# Mutating a minibinder against a GCN5-related N-acetyltransferase

The target is a GCN5-related N-acetyltransferase from Betaproteobacteria.

Target sequence: MILIKSWQDAQREAYPIRKLVFIEEQGVPEEMELDVFDPLAQHALAYLDSQCIGTARLLAPSRTTGRIGRMAVLPQYRKQGHGGRLLRALLEQGQSKGITQFELHAQLSAIPFYEQLGFIAQGATYDEAGIAHRDMILSI

Starting binder sequence: QASAYYEGLPEAAESMDEEEFRRYIQEQVEKLAQYFLERLANASEEDEEEVFEEFERIAEKFRKRRRRAMELFRRRQ

Structure prediction before any mutation:
């Protein structure tokens, strides 16, 4: 089950997952992981048996552009389709509000995952937090 | 004024204990986010993109000042 919530309602469940995955596992600095845009964004939460096991974020810098980020699934629940469900829910939510272009920064290993949902990699490879990334865009 | 939310960071890093400093940082993040929300609520549809671009510049400045303040705090420990 996927629910979409404000940061005020999502924070208790989303933040622990993001801390575990990004800060503890990947070593992302806390000030980069926790930014001021969370209250401006919509947050998808994935539930299994009433437990929140994953999260993702949709920020809308304009009426027609969305930025997907902060995609995190607890280690024991990965590779079970939860990432795809989170992403689809945010795409549907954004589309319903008039967003026609979605963008994200994908680790190279995750590019095939996003391609299955219609994203297209663009631009050069660059390092972000020591991992190679590319920008990806979905236009609808 | 958005500068009010990051101008006090160095002094906080020099004077507060760890719990106080972390709480202070969280409070400034929340206040700045609320400032952004209020600005967007009052912006015209035409101005929203320019306003958001301003927010991105402010947020980057806040992040850099926060990182420097954390460095000062850790050196004091």
């Amino acid at each position: 089950m996927i629910l979409i919530k404000s940061w005020q309602d999502a924070q208790r469940e989303a933040y622990p997952i993001r801390k575990l995955v990004f800060i503890e596992e990947q070593g992302v600095p806390e000030e980069m992981e926790l930014d001021v845009f969370d209250p401006l964004a919509q947050h998808a939460l994935a539930y299994l048996d009433s437990q929140c096991i994953g999260t993702a974020r949709l920020l809308a810098p304009s009426r027609t552009t969305g930025r997907i980020g902060r995609m995190a699934v607890l280690p024991q629940y990965r590779k079970q389709g939860h990432g795809g469900r989170l992403l689809r829910a945010l795409l549907e939510q954004g589309q319903s509000k008039g967003i026609t272009q979605f963008e994200l920064h994908a680790q190279l290993s995750a590019i095939p995952f996003y391609e299955q949902l219609g994203f297209i990699a663009q631009g050069a490879t660059y390092d972000e937090a020591g991992i190679a990334h590319r920008d990806m865009i979905l236009s609808i | 004024q958005a500068s009010a939310y990051y101008e006090g960071l160095p002094e906080a890093a020099e004077s507060m204990d760890e719990e106080e400093f972390r709480r202070y940082i969280q409070e400034q993040v929340e206040k700045l986010a609320q400032y952004f929300l209020e600005r967007l609520a009052n912006a015209s549809e035409e101005d929203e993109e320019e306003v958001f671009e301003e927010f991105e510049r402010i947020a980057e400045k806040f992040r850099k000042r926060r990182r420097r303040a954390m460095e000062l705090f850790r050196r004091r420990q």

All structures and outcomes here come from computational prediction, not from measurement.

## E45P, R65G, R67H

With E45P, R65G and R67H, predicted affinity is essentially unchanged, and the starting design stays. In the binder's third helix, P45 still touches target R63 but loses the glutamate's salt bridge, while H67 adds a hydrogen bond to target E31. Position 65 makes no lasting contact either way. The loss and gain may offset each other.

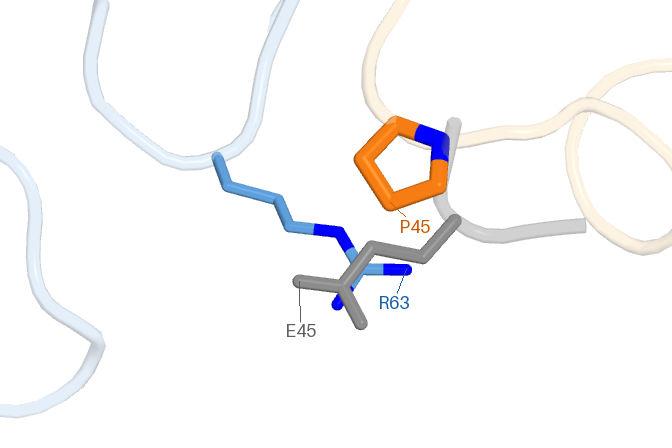
E45P beside target R63, with the old side chain in gray, the new one in orange and target residues in blue. In every panel, a dashed line is a polar contact in that particular model; the description keeps to bonds found in a majority of the models.

## E48M, E49N, E56K

Predicted affinity decreases sharply with E48M, E49N and E56K, which are discarded. No reliable complex emerges. Binder E48 only grazed the target and E49 touched target S62, but E56 lay against target F37 and paired with target R67. A lysine there would face a like charge, a plausible cause.

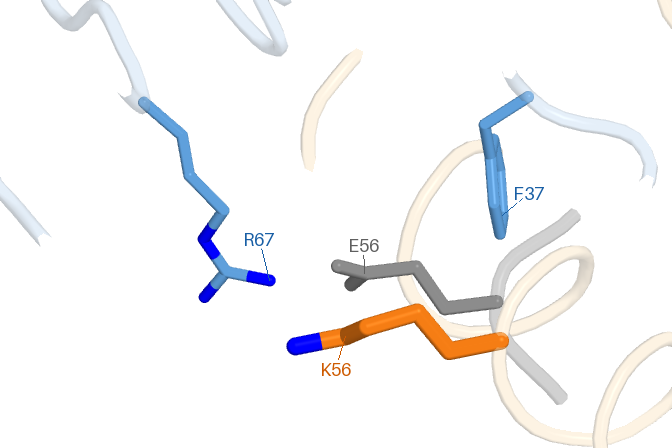
E56K with target F37 and R67.

## A33W, E45Y, E48D

The variant carrying A33W, E45Y and E48D comes out far behind in the prediction and is dropped. Its placement on the target is uncertain. Binder A33, in the second helix, sat against target P39, where tryptophan may not fit. Tyrosine at 45 also cannot keep the salt bridge to target R63.

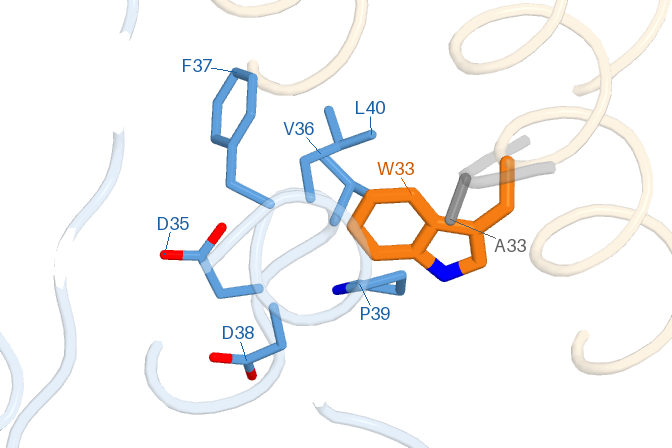
A33W beside target residues D35 through L40.

## F36V, F52L

F36V and F52L make the modelled interaction much weaker, with no dependable binding position, so both are rejected. Binder F36 covered target V36, F37 and L40, and binder F52 covered target F37, L59 and P61. Shrinking both rings probably leaves this hydrophobic patch poorly filled.

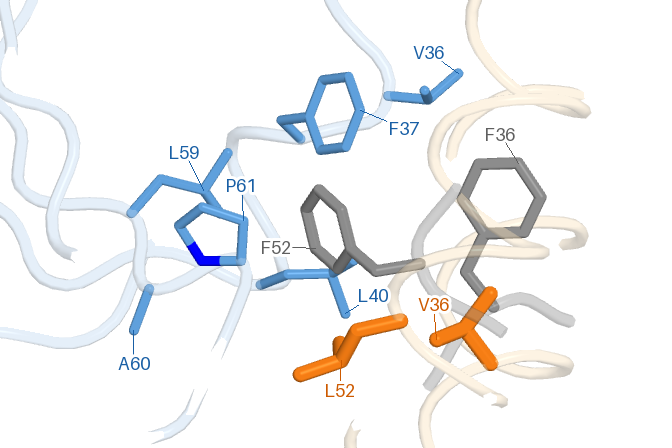
F52L and F36V with target V36, F37, L40, L59, A60 and P61.

## A33S, E48Y

Predicted affinity increases with A33S and E48Y, making this the best design so far. Binder S33 keeps alanine's contact with target P39 and adds a hydrogen bond to the backbone of target V36. Y48 rests on target P61 and S62, where glutamate hardly reached, and hydrogen-bonds to the backbone of target A60. Both hydroxyl-bearing residues find backbone partners, and either or both may account for the gain.

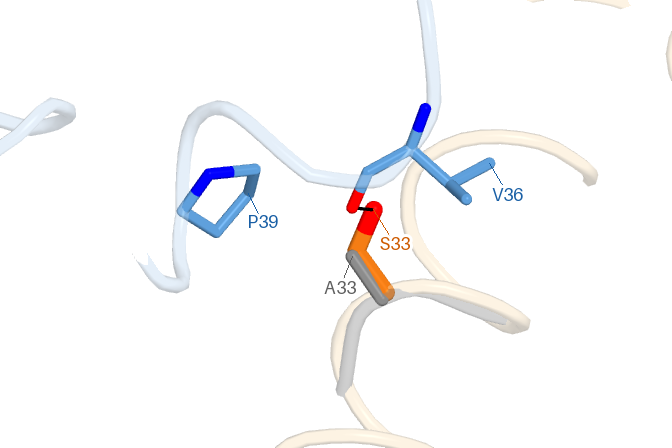
A33S with target V36 and P39.

## L32N, L40V, E56R

Combining L32N, L40V and E56R greatly decreases predicted affinity, and none is kept. The complex is too uncertain to show new contacts. Binder L32 and L40 lay on target V36 and L40, respectively, and their replacements offer less hydrophobic surface. Position 56 again turns positive opposite target R67, suggesting repulsion.

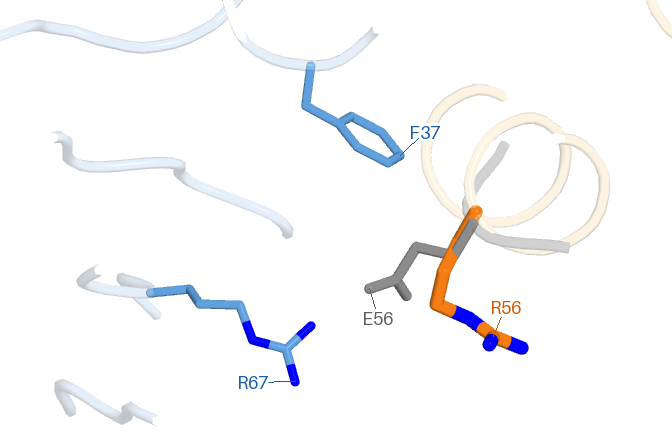
E56R with target F37 and R67.

## F36E, F55D, R67S

The modelled interaction gets far weaker with F36E, F55D and R67S, and the variant is set aside without a credible binding position. Binder F36 and F55 both met target F37, so burying carboxylates in their place is probably costly. Serine also shortens the side chain that reached target E31.

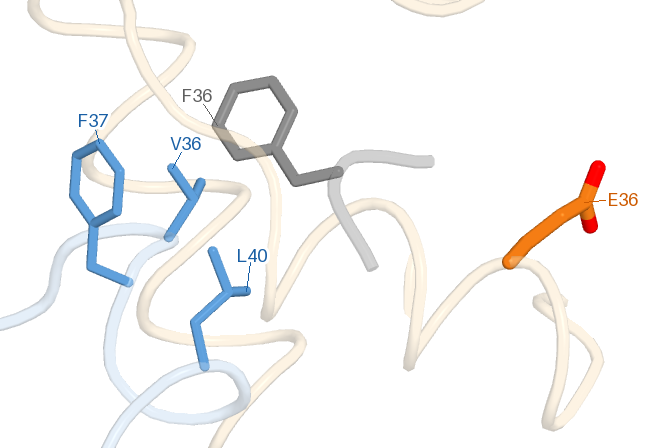
F36E, with the variant laid onto the earlier design's pose, beside target V36, F37 and L40.

## L40P, E49D

L40P with E49D falls far behind in the prediction and is not retained. No trustworthy arrangement is found. Proline lacks the backbone NH that a helix needs, so it may distort the second helix where it met target L40. The shorter D49 might also miss target S62.

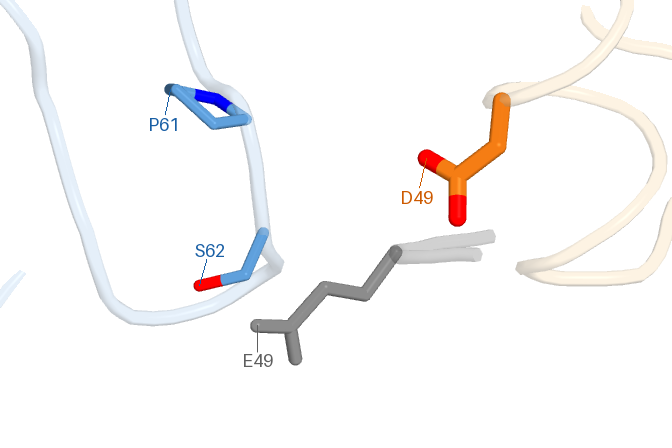
E49D near target P61 and S62, with the variant laid onto the earlier design's pose.

## E19K, R22F, R67H

E19K, R22F and R67H come out ahead in the prediction, giving a new best design so far. Binder position 19 stays off the target. F22 only brushes target E30, where arginine formed a salt bridge, and H67 no longer holds target E31.

These losses do not explain the gain, but a shift elsewhere might. Binder R66 now hydrogen-bonds to the backbone of target E31, M70 touches that same residue, and F55 reaches target L40, although binder R63 leaves target M32.

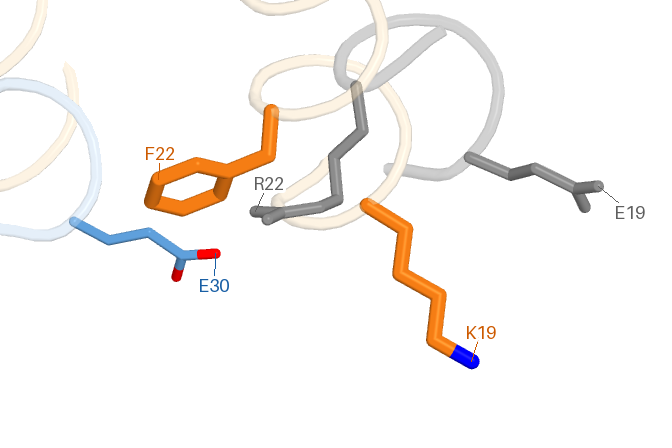
R22F and E19K, with target E30.

## S33Y, E49D, R63E

Predicted affinity drops steeply with S33Y, E49D and R63E, so they are abandoned. The binder has no convincing placement. Tyrosine, like tryptophan earlier, may be too bulky where S33 nestled against target V36 and P39. D49 again shortens the side chain facing target S62, while binder R63 had no stable contact to lose.

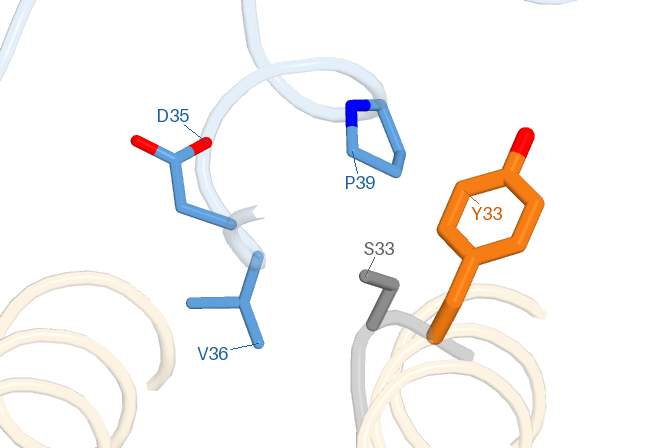
S33Y with target D35, V36 and P39.

## V29I, F52M, R66T

V29I, F52M and R66T leave the modelled interaction about as strong as before and are not adopted. Binder I29 touches target L34 and V36, as valine did. M52 preserves the contacts with target F37, L59 and P61 and adds target L40, suggesting that a long, flexible hydrophobic chain can replace the ring. T66 loses arginine's hydrogen bonds to the backbone of target E31 and L34, perhaps balanced by new packing, including binder F22 on target E31.

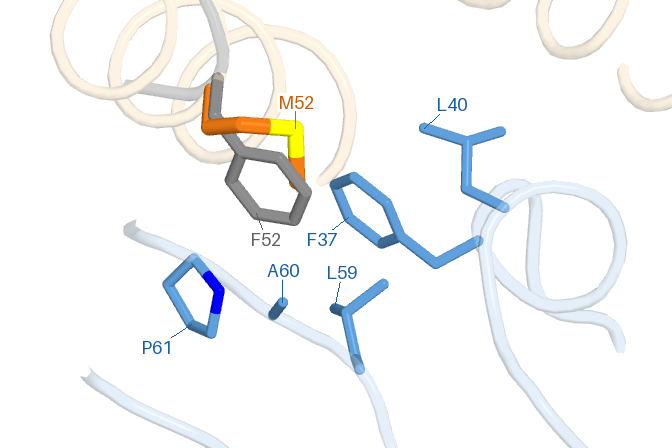
F52M with target F37, L40, L59, A60 and P61.

## L40Y, R63T, M70H

A large decrease in predicted affinity follows L40Y, R63T and M70H, and they are left behind. Binder Y40 still meets target L40, and position 63 stays out of contact. H70 scarcely reaches target E31, which methionine lay against. Binder R74 also loses its salt bridge to that glutamate, and F55 loses target L40, so the fit may loosen at both sites.

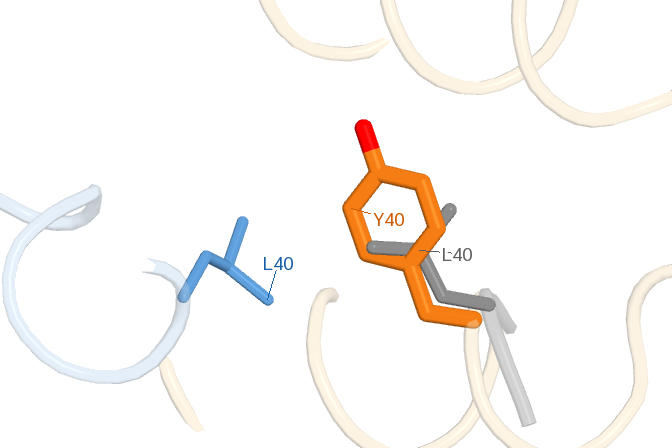
Binder L40Y opposite target L40.

## S33Q, F55L, A59P

S33Q, F55L and A59P weaken the modelled interaction greatly and are discarded. Binder Q33 hydrogen-bonds to the backbone of target D35 instead of V36. L55 only skims target F37, while P59 touches both V36 and F37 but places a proline within the third helix. Binder V29 loses target V36, R66 its hydrogen bond to target L34, and M70 its hold on target E31. The longer glutamine or a bent helix could be displacing the binder.

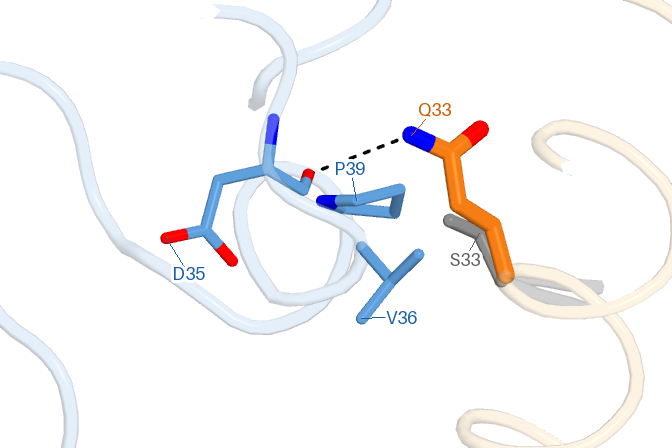
S33Q with target D35, V36 and P39.

## L37I, R66Y

The pair L37I and R66Y comes out far behind in the prediction and is rejected. Binder I37 keeps target L40 but loses P39, and F55 slips off target L40. Y66 lies against target E31 and L34 without arginine's backbone hydrogen bonds. Threonine also gave up those bonds with little net effect, so tyrosine's bulk or isoleucine's branching may matter more.

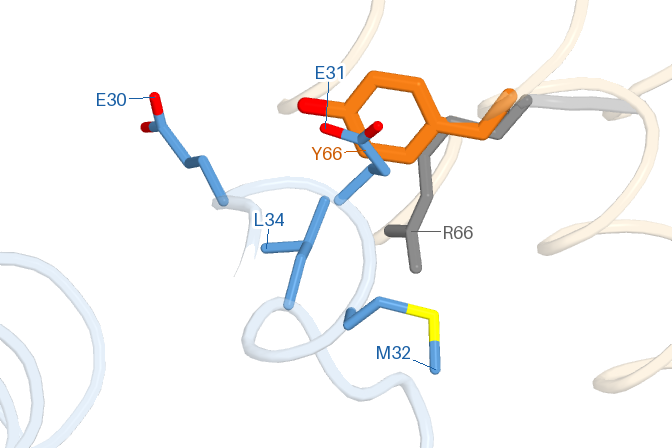
R66Y with target E30, E31, M32 and L34.

## F36R, E49M, R66Q

With F36R, E49M and R66Q, predicted affinity decreases greatly, and the best design so far stands. No reliable complex is available to inspect. Binder positions 49 and 66 previously met target S62 and the E31 region, but the likeliest problem is a charge at 36, facing hydrophobic target V36, F37 and L40.

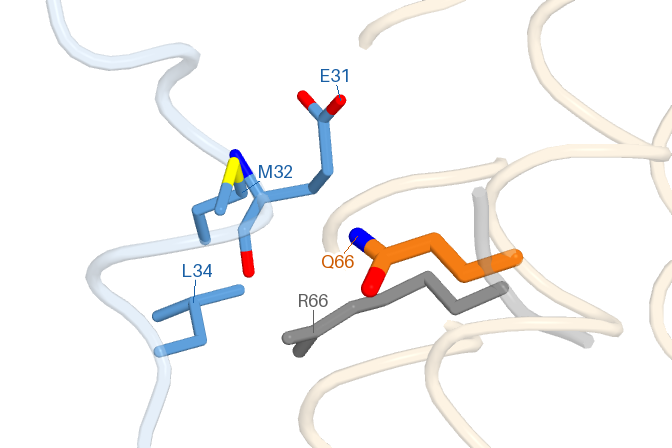
R66Q near target E31, M32 and L34, with the variant laid onto the earlier design's pose.

## L40T, R66Y, M70F

The modelled interaction becomes much weaker with L40T, R66Y and M70F, none of which carries forward. Binder T40 and F70 still touch target L40 and E31, respectively. Y66 again lacks the backbone hydrogen bonds, and binder F55 loses target L40. Two rings may crowd target E31, while threonine offers less hydrophobic cover than leucine.

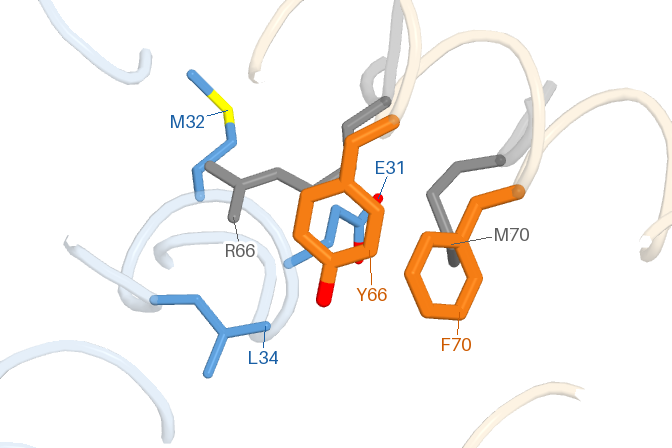
R66Y and M70F with target E31, M32 and L34.

## S44G, F55L, R63K

S44G, F55L and R63K increase predicted affinity, and all are kept. Binder positions 44, in a loop, and 63 have no lasting target contact before or after. L55 gives up target L40 and only grazes F37, so the contacts do not explain the gain. Leucine is evidently tolerated here, which suggests that S33Q or A59P drove the earlier decline.

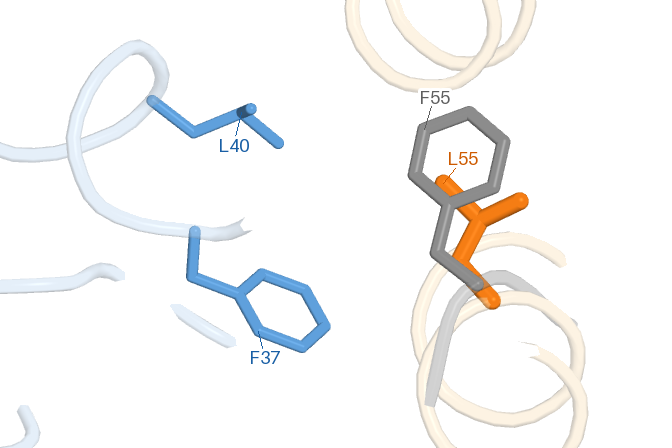
F55L with target F37 and L40.

## What this target wants from a binder

This last variant is the best overall and comes out far ahead of the start in the prediction. It carries E19K, R22F, A33S, S44G, E48Y, F55L, R63K and R67H.

Final binder sequence: QASAYYEGLPEAAESMDEKEFFRYIQEQVEKLSQYFLERLANAGEEDYEEVFEELERIAEKFKKRRHRAMELFRRRQ

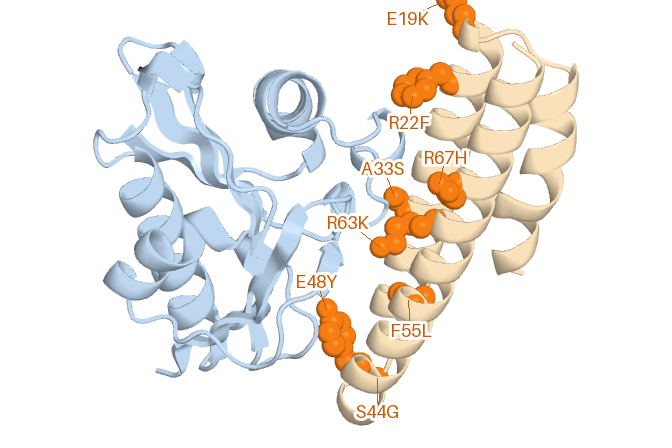
The final complex, with the target in pale blue, the binder in pale orange and side chains that differ from the start as orange spheres.

The predictions favor hydrophobic cover over target V36, F37, P39, L40, L59 and P61. The binder supplies it with F36, leucines at 32, 37 and 40, valine or isoleucine at 29, and phenylalanine or possibly methionine at 52.

Around this core, they favor a small serine at binder position 33 and a tyrosine at 48, both hydrogen-bonding to target backbone, and a glutamate at 56 opposite target R67. Binder F22, R66, M70 and R74 gather around target E31, although R66 appears replaceable in some settings.

The predictions disfavor charge at binder position 36, positive charge at 56, large side chains at 33, tyrosine at 66, replacement of L40, and proline at 40 or 59. Because every variant combines mutations, each of these preferences is an inference rather than an isolated effect.